Student: A loop tyrosine sits beside an exposed strand of the target, YEATS domain-containing protein 4. How does this 72-residue minibinder engage that site?

Target: MTEFGPDSGGRVKGITIVKPIVFGNVARYFGKKREEDGHTHQWSVYVKPYRNEDMSAYVKKIQFKLHESYGNPLRVVTKPPYEITETGWGEFEIIIKIFFIDPNERPVTLYHLLKLFQSDSSAMPKRQWSLSSMMK

Starting binder: QNENNWEPYMEFAGGFVLVTIQIPGTNEHLVLIMPRPDDDEDDEELIRLAKEYAEEYEEEIEERLRRRRRRQ

The two are predicted to dock like this:
Amino acid sequence: MTEFGPDSGGRVKGITIVKPIVFGNVARYFGKKREEDGHTHQWSVYVKPYRNEDMSAYVKKIQFKLHESYGNPLRVVTKPPYEITETGWGEFEIIIKIFFIDPNERPVTLYHLLKLFQSDSSAMPKRQWSLSSMMK
Amino acid sequence: QNENNWEPYMEFAGGFVLVTIQIPGTNEHLVLIMPRPDDDEDDEELIRLAKEYAEEYEEEIEERLRRRRRRQ
Repeated sequence: MTEFGPDSGGRVKGITIVKPIVFGNVARYFGKKREEDGHTHQWSVYVKPYRNEDMSAYVKKIQFKLHESYGNPLRVVTKPPYEITETGWGEFEIIIKIFFIDPNERPVTLYHLLKLFQSDSSAMPKRQWSLSSMMK
Repeated sequence: QNENNWEPYMEFAGGFVLVTIQIPGTNEHLVLIMPRPDDDEDDEELIRLAKEYAEEYEEEIEERLRRRRRRQ
């Protein structure tokens, strides 16, 4: 059992299977601070396939852990679209945990800093590599 | 160099290697979830493959951004 790597997903033998996904958020400023709760933005955080693929074929569920100030801050989405929409006023880290249908695969944890305020930088940056603890 | 605000990186995550690439002009990242071979596989080859895949996807991202500019 443990000798099986990830399924090739239809790829030719000897080719490593890569699952390209996109995670991030969009946000929209209300134009003013809301009086009821002080919120200034609506935002949505999501995970989506890079290409038009059905992630439910290999994803069991995705958890989005929000800031503790939100009611029910551990949000679970079991079917696409894997997305949470909320309102707020501050930027915080959302912990995204992807659980796979294959019980032999450990979950993947992603860390996303929720962005409400945009930078004007739009140029394609130069590629640089930052190698953390890959080298054992 | 830190002025570019863009830096792909690799990390271990259980049975996977994750390569994370920021998508310029957005609040999005592309993550390549790559299976990590068991045991004592040569990490240098895995790193080389990860960089090759990153280059391939970066070319697609650049093409996508060119299409978005035409629409605006």

Tutor: That is the target's Tyr50, and the binder's helix rests against it. The binder's third strand pairs with the backbone of target Lys19, Ile21 and Phe23. All structures and effects here come from a structural model, so they are plausible predictions that no measurement has confirmed.

Student: Call the best design so far the parent sequence. What happens with Gly14 to Asn and Val31 to Leu?

Tutor: Gly14, in a loop, grazes target Arg106, while Val31 on the third strand meets target Ile21, Phe23 and Leu110. Predicted binding is weaker. Leu31 keeps its backbone bond to Ile21 but stops packing against it, which may matter, though Asn14 could also be responsible.

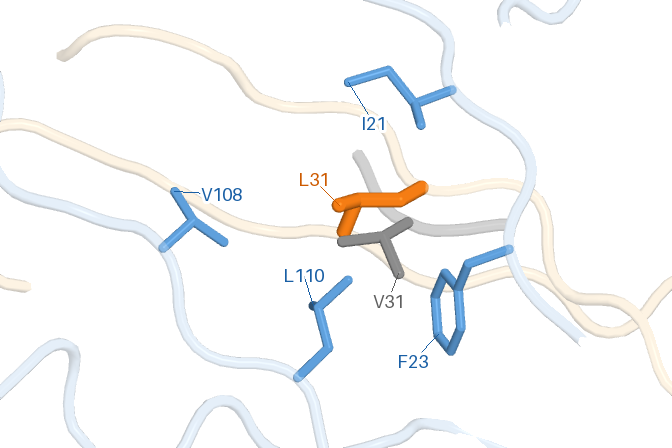
Val31 to Leu, with the old side chain gray, the new one orange, and target Ile21, Phe23, Val108 and Leu110 blue. In every panel, a dashed line is a polar contact in that particular model; a bond that most other predictions lack is treated as absent in the text.

Student: What about Leu18 to Ile, Pro24 to Gln and Leu30 to Met?

Tutor: Leu18 touches target Val108, Pro24 touches Pro125, and Leu30 touches Pro20 and Tyr50. Predicted binding is about the same, so the parent sequence stays. The binder shifts, gaining second-strand backbone bonds to target Ser132 and Met134 but losing the one to Lys19, perhaps an even trade.

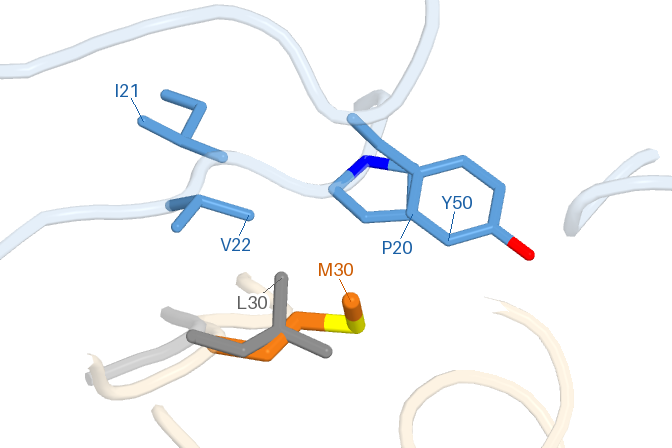
Leu30 to Met, beside target Pro20, Val22 and Tyr50.

Student: And Leu18 to Asn, Lys51 to Arg and Tyr57 to Ala?

Tutor: Leu18 meets target Val108. On the helix, Lys51 meets target Trp129, and Tyr57 lies against Pro20, Tyr50 and Arg51. The modelled interface deteriorates sharply, leaving no reliable placement. Removing two large packing side chains is a plausible cause.

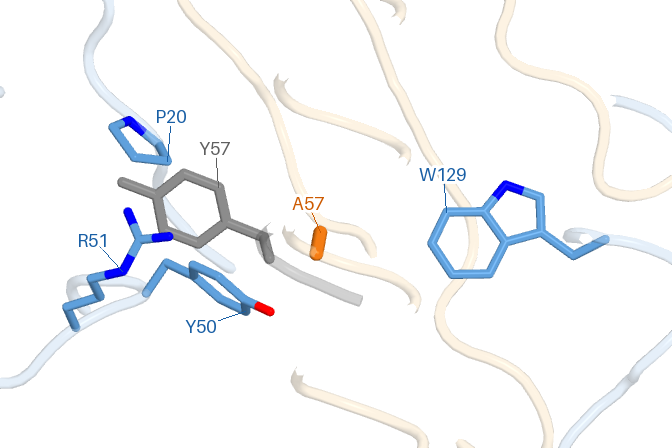
Tyr57 to Ala, with target Pro20, Tyr50 and Arg51.

Student: How do Tyr53 to Met and Arg64 to Ala fare?

Tutor: Both are helical. Tyr53 touches target Val18 and hydrogen-bonds to the Thr16 backbone, while Arg64 has no steady partner. Predicted binding is stronger, and both mutations are kept. Met53 retains Val18, and the binder resettles so that its Ile23 and Glu28 reach target Leu131. The small Ala64 may make room for the target's nearby helix, but neither mutation is tested alone.

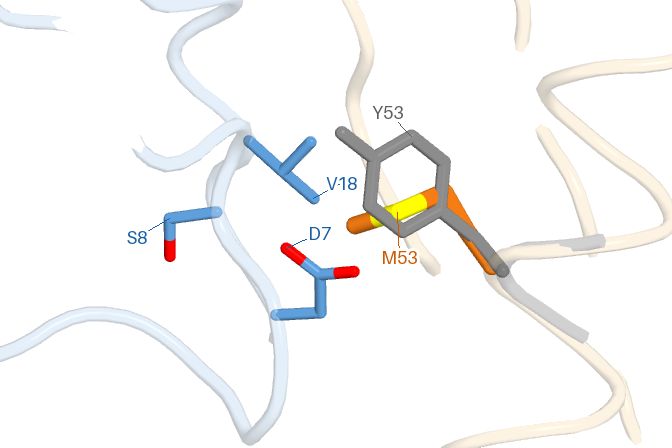
Tyr53 to Met near target Val18, with the old binder laid onto the new pose.

Student: What follows from Glu28 to Arg and Ile33 to Thr?

Tutor: On the third strand, Glu28 forms a salt bridge with target Lys48 and hydrogen bonds to Tyr46 and the Leu131 backbone. Ile33 pairs with target Lys19 and touches Ile21. The mutations are predicted to destabilize the complex severely, and no dependable pose emerges. Arginine probably repels Lys48, while threonine offers less nonpolar surface.

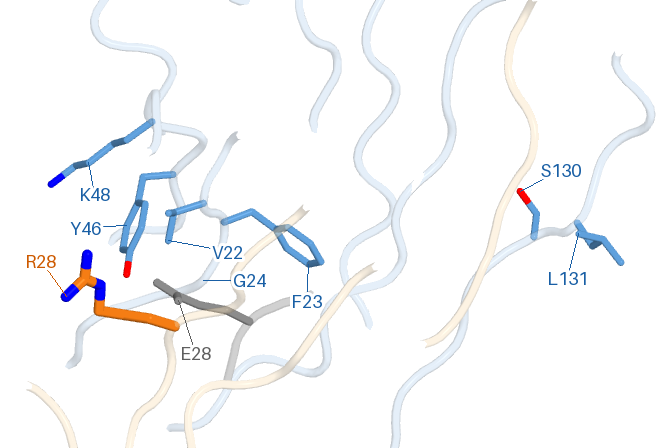
Glu28 to Arg, among target Tyr46, Lys48 and Leu131.

Student: Suppose we take Phe16 to Gly, Leu18 to Trp and Glu28 to Phe?

Tutor: On the second strand, Phe16 covers target Phe100, Glu105 and Val108, sharing the last with Leu18. Glu28 holds target Tyr46 and Lys48. This variant is predicted to bind worse. Trp18 keeps Val108 and Phe28 spreads along the target strand, apparently without making up for the lost polar bonds and Gly16's lack of contact.

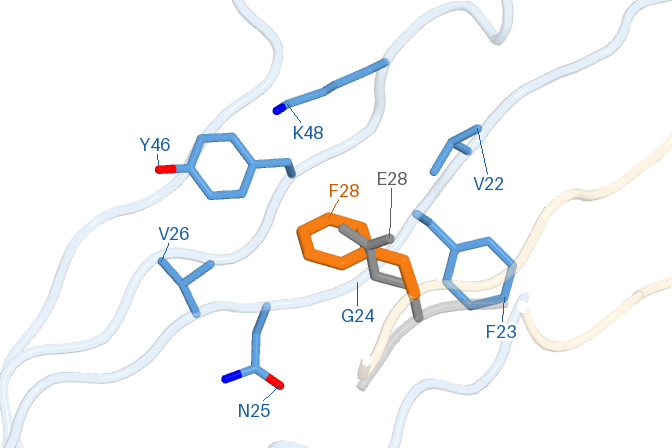
Glu28 to Phe, with target Val22 through Val26, Tyr46 and Lys48.

Student: What of Phe16 to His and Lys51 to Met?

Tutor: Phe16 lies against target Phe100, Glu105 and Val108, and Lys51 now has no lasting contact. The modelled interface improves, so both enter the parent sequence. His16 hydrogen-bonds to Glu105 while still touching Val108. A polar ring may suit this mixed patch, although Met51, despite making no steady contact, could contribute indirectly.

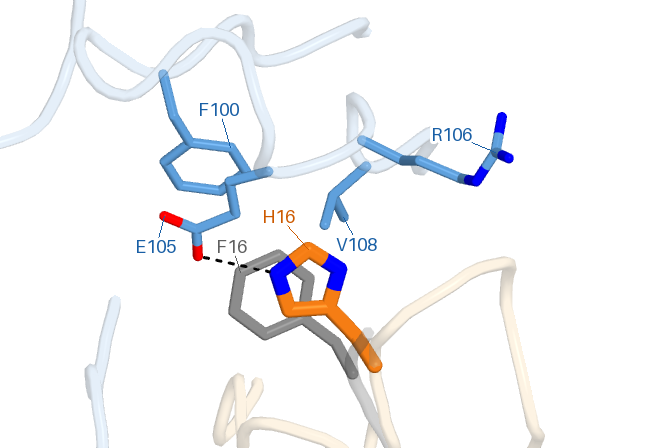
Phe16 to His, beside target Phe100, Glu105 and Val108.

Student: How do Gly14 to Asn and Val31 to Leu behave in this background?

Tutor: Gly14 still skims target Arg106, and Val31 meets Ile21, Phe23 and Leu110. Predicted binding is much weaker. The binder moves and Asn14 finds no steady partner, yet Leu31 keeps valine's contacts, so the contacts explain little of the drop.

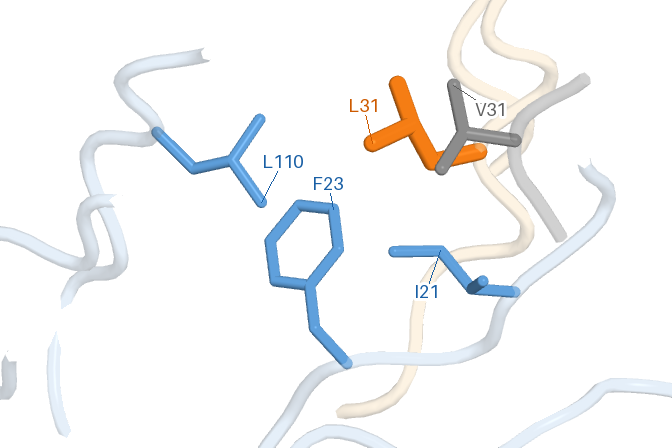
Val31 to Leu, against target Ile21, Phe23 and Leu110.

Student: And His16 to Asn with His29 to Tyr?

Tutor: His16 bonds to target Glu105, and His29 pairs with target Phe23. The pair is predicted to impair binding. Tyr29 preserves its pairing, but in a shifted pose Asn16 exchanges Glu105 for the target's Arg106 backbone, possibly a poorer partner.

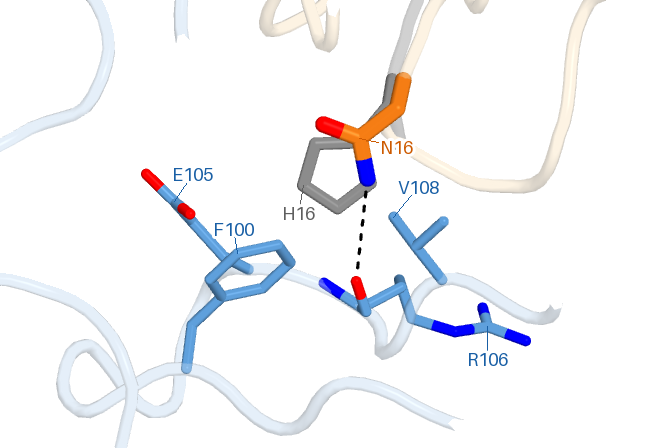
His16 to Asn, near target Glu105, Arg106 and Val108.

Student: What do Leu32 to Asp and Glu60 to Arg do?

Tutor: Leu32 covers target Val18 and Pro20. From the helix, Glu60 hydrogen-bonds to target Tyr50 and forms a salt bridge with Arg51. The variant is predicted to bind far worse. Asp32 loses Pro20, and the salt bridge disappears. A charge on nonpolar surface and an arginine near Arg51 are both likely costs.

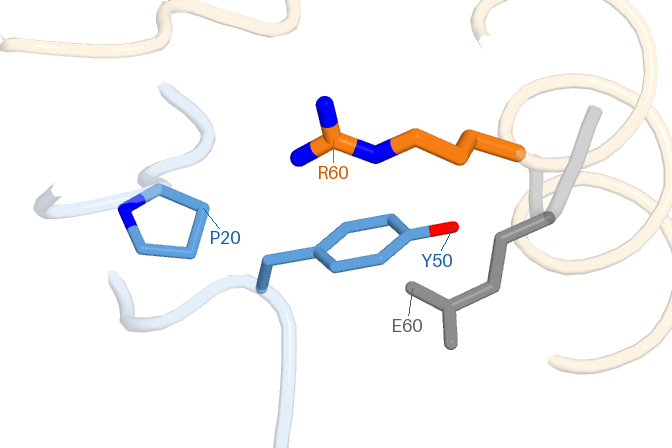
Glu60 to Arg by target Pro20 and Tyr50, with the old binder overlaid on the new pose.

Student: How about Ile33 to Thr, Pro35 to Leu and Glu60 to Gln?

Tutor: Ile33 touches target Ile21 and Val108, Pro35 touches Thr16, and Glu60 holds Tyr50 and Arg51. The modelled interface deteriorates greatly. Leu35 gains a backbone bond to target Ile17, but Thr33 loses its packing and Gln60 offers only neutral hydrogen bonds. Those losses probably outweigh the gain.

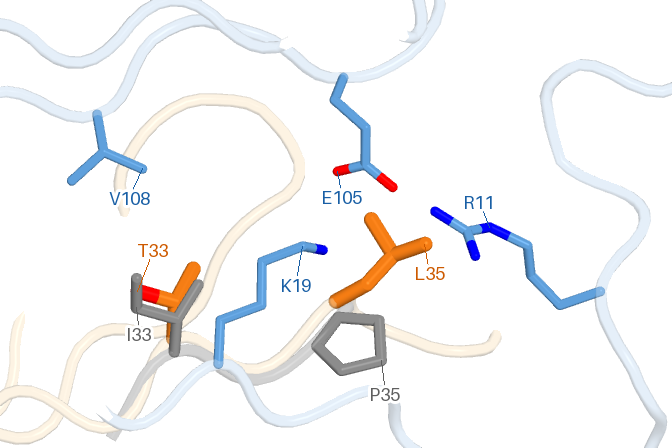
Ile33 to Thr and Pro35 to Leu near target Lys19 and Val108, with the old binder superposed on the new pose.

Student: What comes of Met10 to Val, Val31 to Leu and Asp40 to Leu?

Tutor: Met10 on the first strand and Asp40 in a loop have no steady contacts, while Val31 meets target Ile21, Phe23 and Leu110. The mutations are predicted to stabilize the complex, and all three carry forward. Leu31 keeps those partners, and Val10 and Leu40 gain none. Elsewhere, binder Thr26 reaches target Trp129 and Pro35 reaches Ile17, while binder Leu30 and Ile33 lose some packing. The cause is unclear, and leucine's poor showing alongside Asn14 suggests that its companions matter.

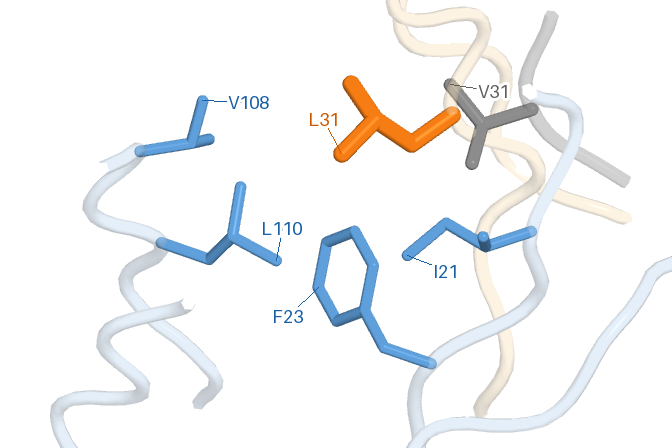
Val31 to Leu, amid target Ile21, Phe23, Val108 and Leu110.

Student: And Leu30 to Phe with Leu49 to Ala?

Tutor: Leu30 leans on target Tyr50, and helical Leu49 on target Val12. Predicted binding is far weaker. Phe30 adds target Pro20, but Ala49 lets go, and contacts with target Trp129, Ser130 and Leu131 are lost. The bulkier ring or the missing helix contact may displace the binder.

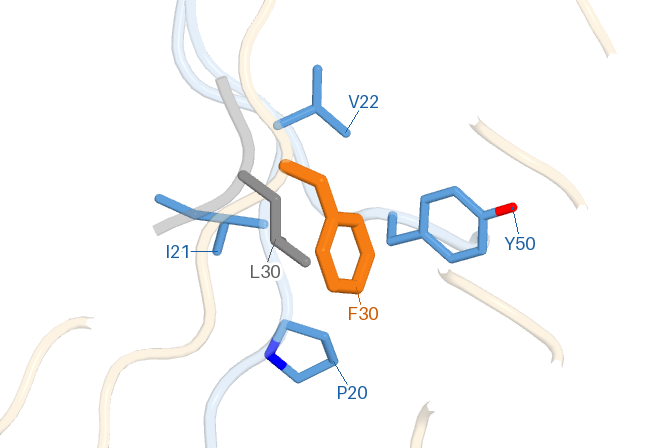
Leu30 to Phe by target Pro20 and Tyr50, with the old binder laid onto the new pose.

Student: What about Leu31 to Trp and Glu60 to Tyr?

Tutor: Leu31 sits among target Ile21, Phe23 and Leu110, and Glu60 engages Tyr50, Arg51 and Met135. This is predicted to impair binding severely, with no trustworthy pose. Tryptophan may be too large for its space, and tyrosine cannot supply the salt bridge.

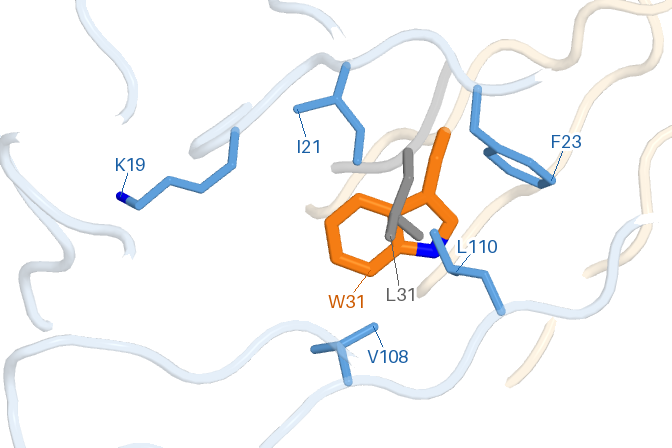
Leu31 to Trp, with target Ile21, Phe23 and Leu110.

Student: How does Met34 to Phe fare with Leu49 to Trp?

Tutor: Met34, on the third strand, touches target Ile15 and Val18, and Leu49 touches Val12. The variant is predicted to bind worse. The binder shifts, Phe34 keeps only Val18, and Trp49 has no steady contact. Rigid rings may fit here less readily than aliphatic chains.

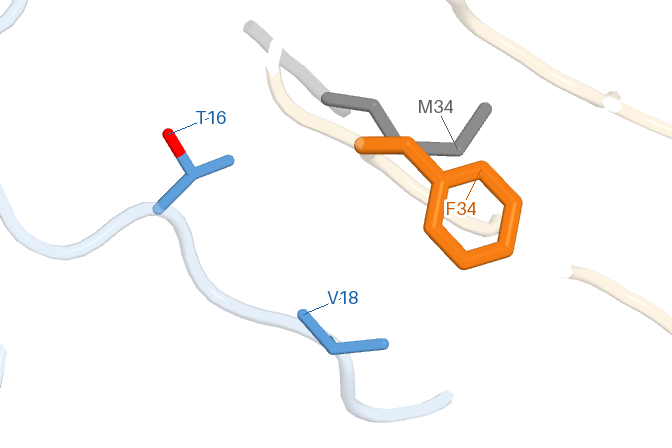
Met34 to Phe near target Thr16 and Val18, with the old binder overlaid on the new pose.

Student: And Ile33 to Val with Arg68 to Ala?

Tutor: Ile33 pairs with target Lys19 and now touches Phe100. Arg68, late in the helix, lies on target Trp129 and bonds to the Ser133 backbone. Predicted binding is much weaker. Val33 loses the pairing and only brushes its neighbours, while Ala68 loses contact. Loosening two separate anchors may explain the drop.

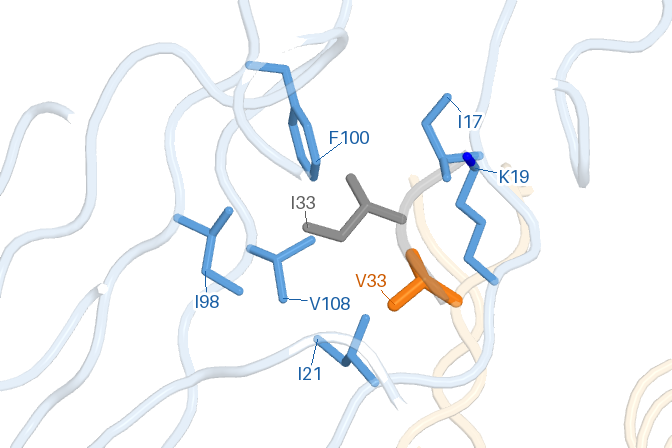
Ile33 to Val, among target Lys19, Phe100 and Val108.

Student: What happens with Leu31 to Met and Arg68 to Lys?

Tutor: Leu31 meets target Ile21, Phe23 and Leu110, and Arg68 meets Trp129 and Ser133. Predicted binding is essentially unchanged, and the parent sequence stands. Met31 keeps the same partners, while Lys68 gives up the hydrogen bond but touches target Trp129 and Met134. Similar chemistry seems to suffice.

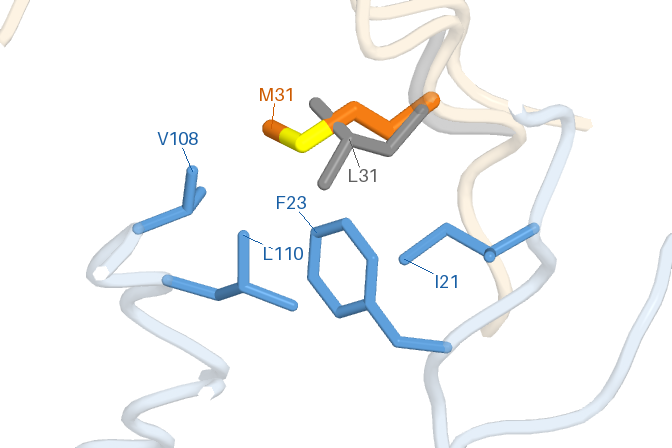
Leu31 to Met, beside target Ile21, Phe23 and Leu110.

Student: What of Glu28 to Ile and Leu49 to Ser?

Tutor: Glu28 links target Tyr46, Lys48 and Leu131, and Leu49 rests on Val12. The modelled interface deteriorates markedly. Ile28 touches only target Trp129, and Ser49 holds nothing steadily. Losing the polar network fits the other replacements of Glu28, though each comes with additional mutations.

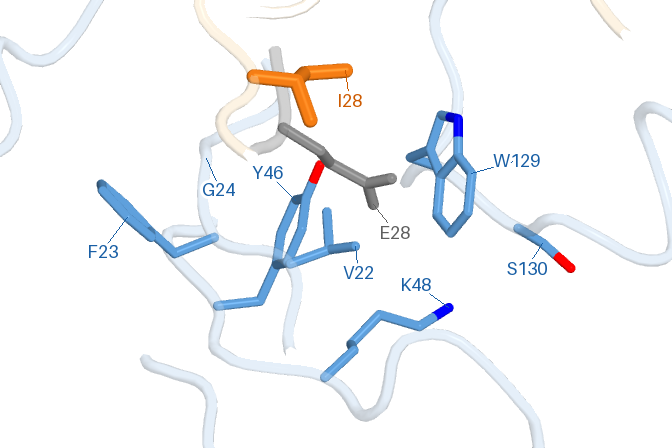
Glu28 to Ile, with target Tyr46, Lys48 and Trp129.

Student: And Asn27 to Asp with Leu30 to Lys?

Tutor: Asn27, in the loop before the third strand, pairs with target Asn25 and touches Lys115. Leu30 touches target Tyr50. The mutations are predicted to destabilize the complex greatly. Most of those contacts persist, but the binder shifts and its His16 loses the bond to target Glu105. Partly burying two new charges may be the cost.

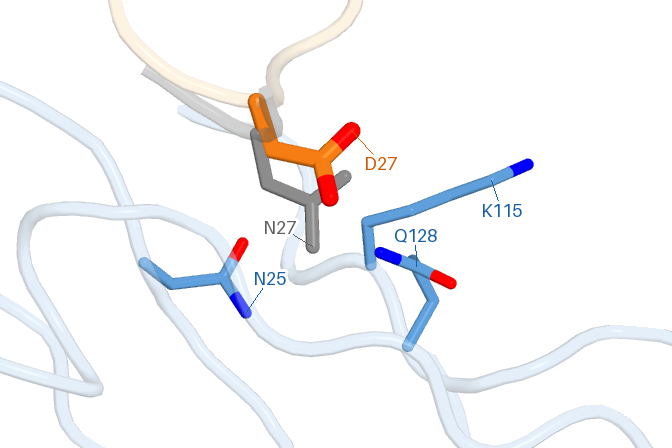
Asn27 to Asp, near target Asn25, Lys115 and Gln128.

Student: Which design comes out best overall?

Tutor: The one carrying Met10 to Val, Phe16 to His, Val31 to Leu, Asp40 to Leu, Lys51 to Met, Tyr53 to Met and Arg64 to Ala. It is predicted to bind far better than the start, with a confidently modelled interface.

Final binder: QNENNWEPYVEFAGGHVLVTIQIPGTNEHLLLIMPRPDDLEDDEELIRLAMEMAEEYEEEIEEALRRRRRRQ

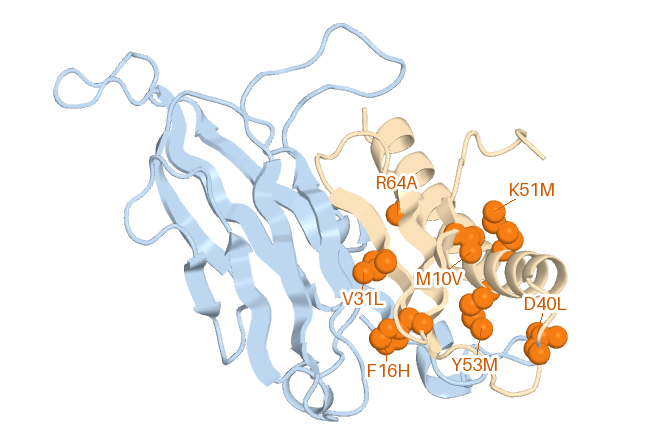
The final complex, with the target pale blue, the binder pale orange and side chains that differ from the start as orange spheres.

Student: So what does this target want from a binder?

Tutor: The predictions favor backbone pairing from binder positions 27, 29, 31 and 33 to target Asn25, Phe23, Ile21 and Lys19. Aliphatic side chains support it: leucine at binder positions 30, 32 and 49, leucine or methionine at 31, isoleucine at 33, and methionine at 34 and 53.

Around that core, they favor Glu28 facing target Tyr46 and Lys48, His16 facing target Glu105, and Tyr57 and Glu60 against target Tyr50, with the glutamate reaching Arg51. A small residue at binder position 64 and a long basic one at 68 appear to suit the target segment from Trp129 to Met135.

They disfavor replacing either glutamate, adding charges at binder positions 27, 30 or 32, shrinking Ile33, and putting large rings at 30, 31, 34 or 49. Because the mutations come in groups, each preference for a single position remains an inference.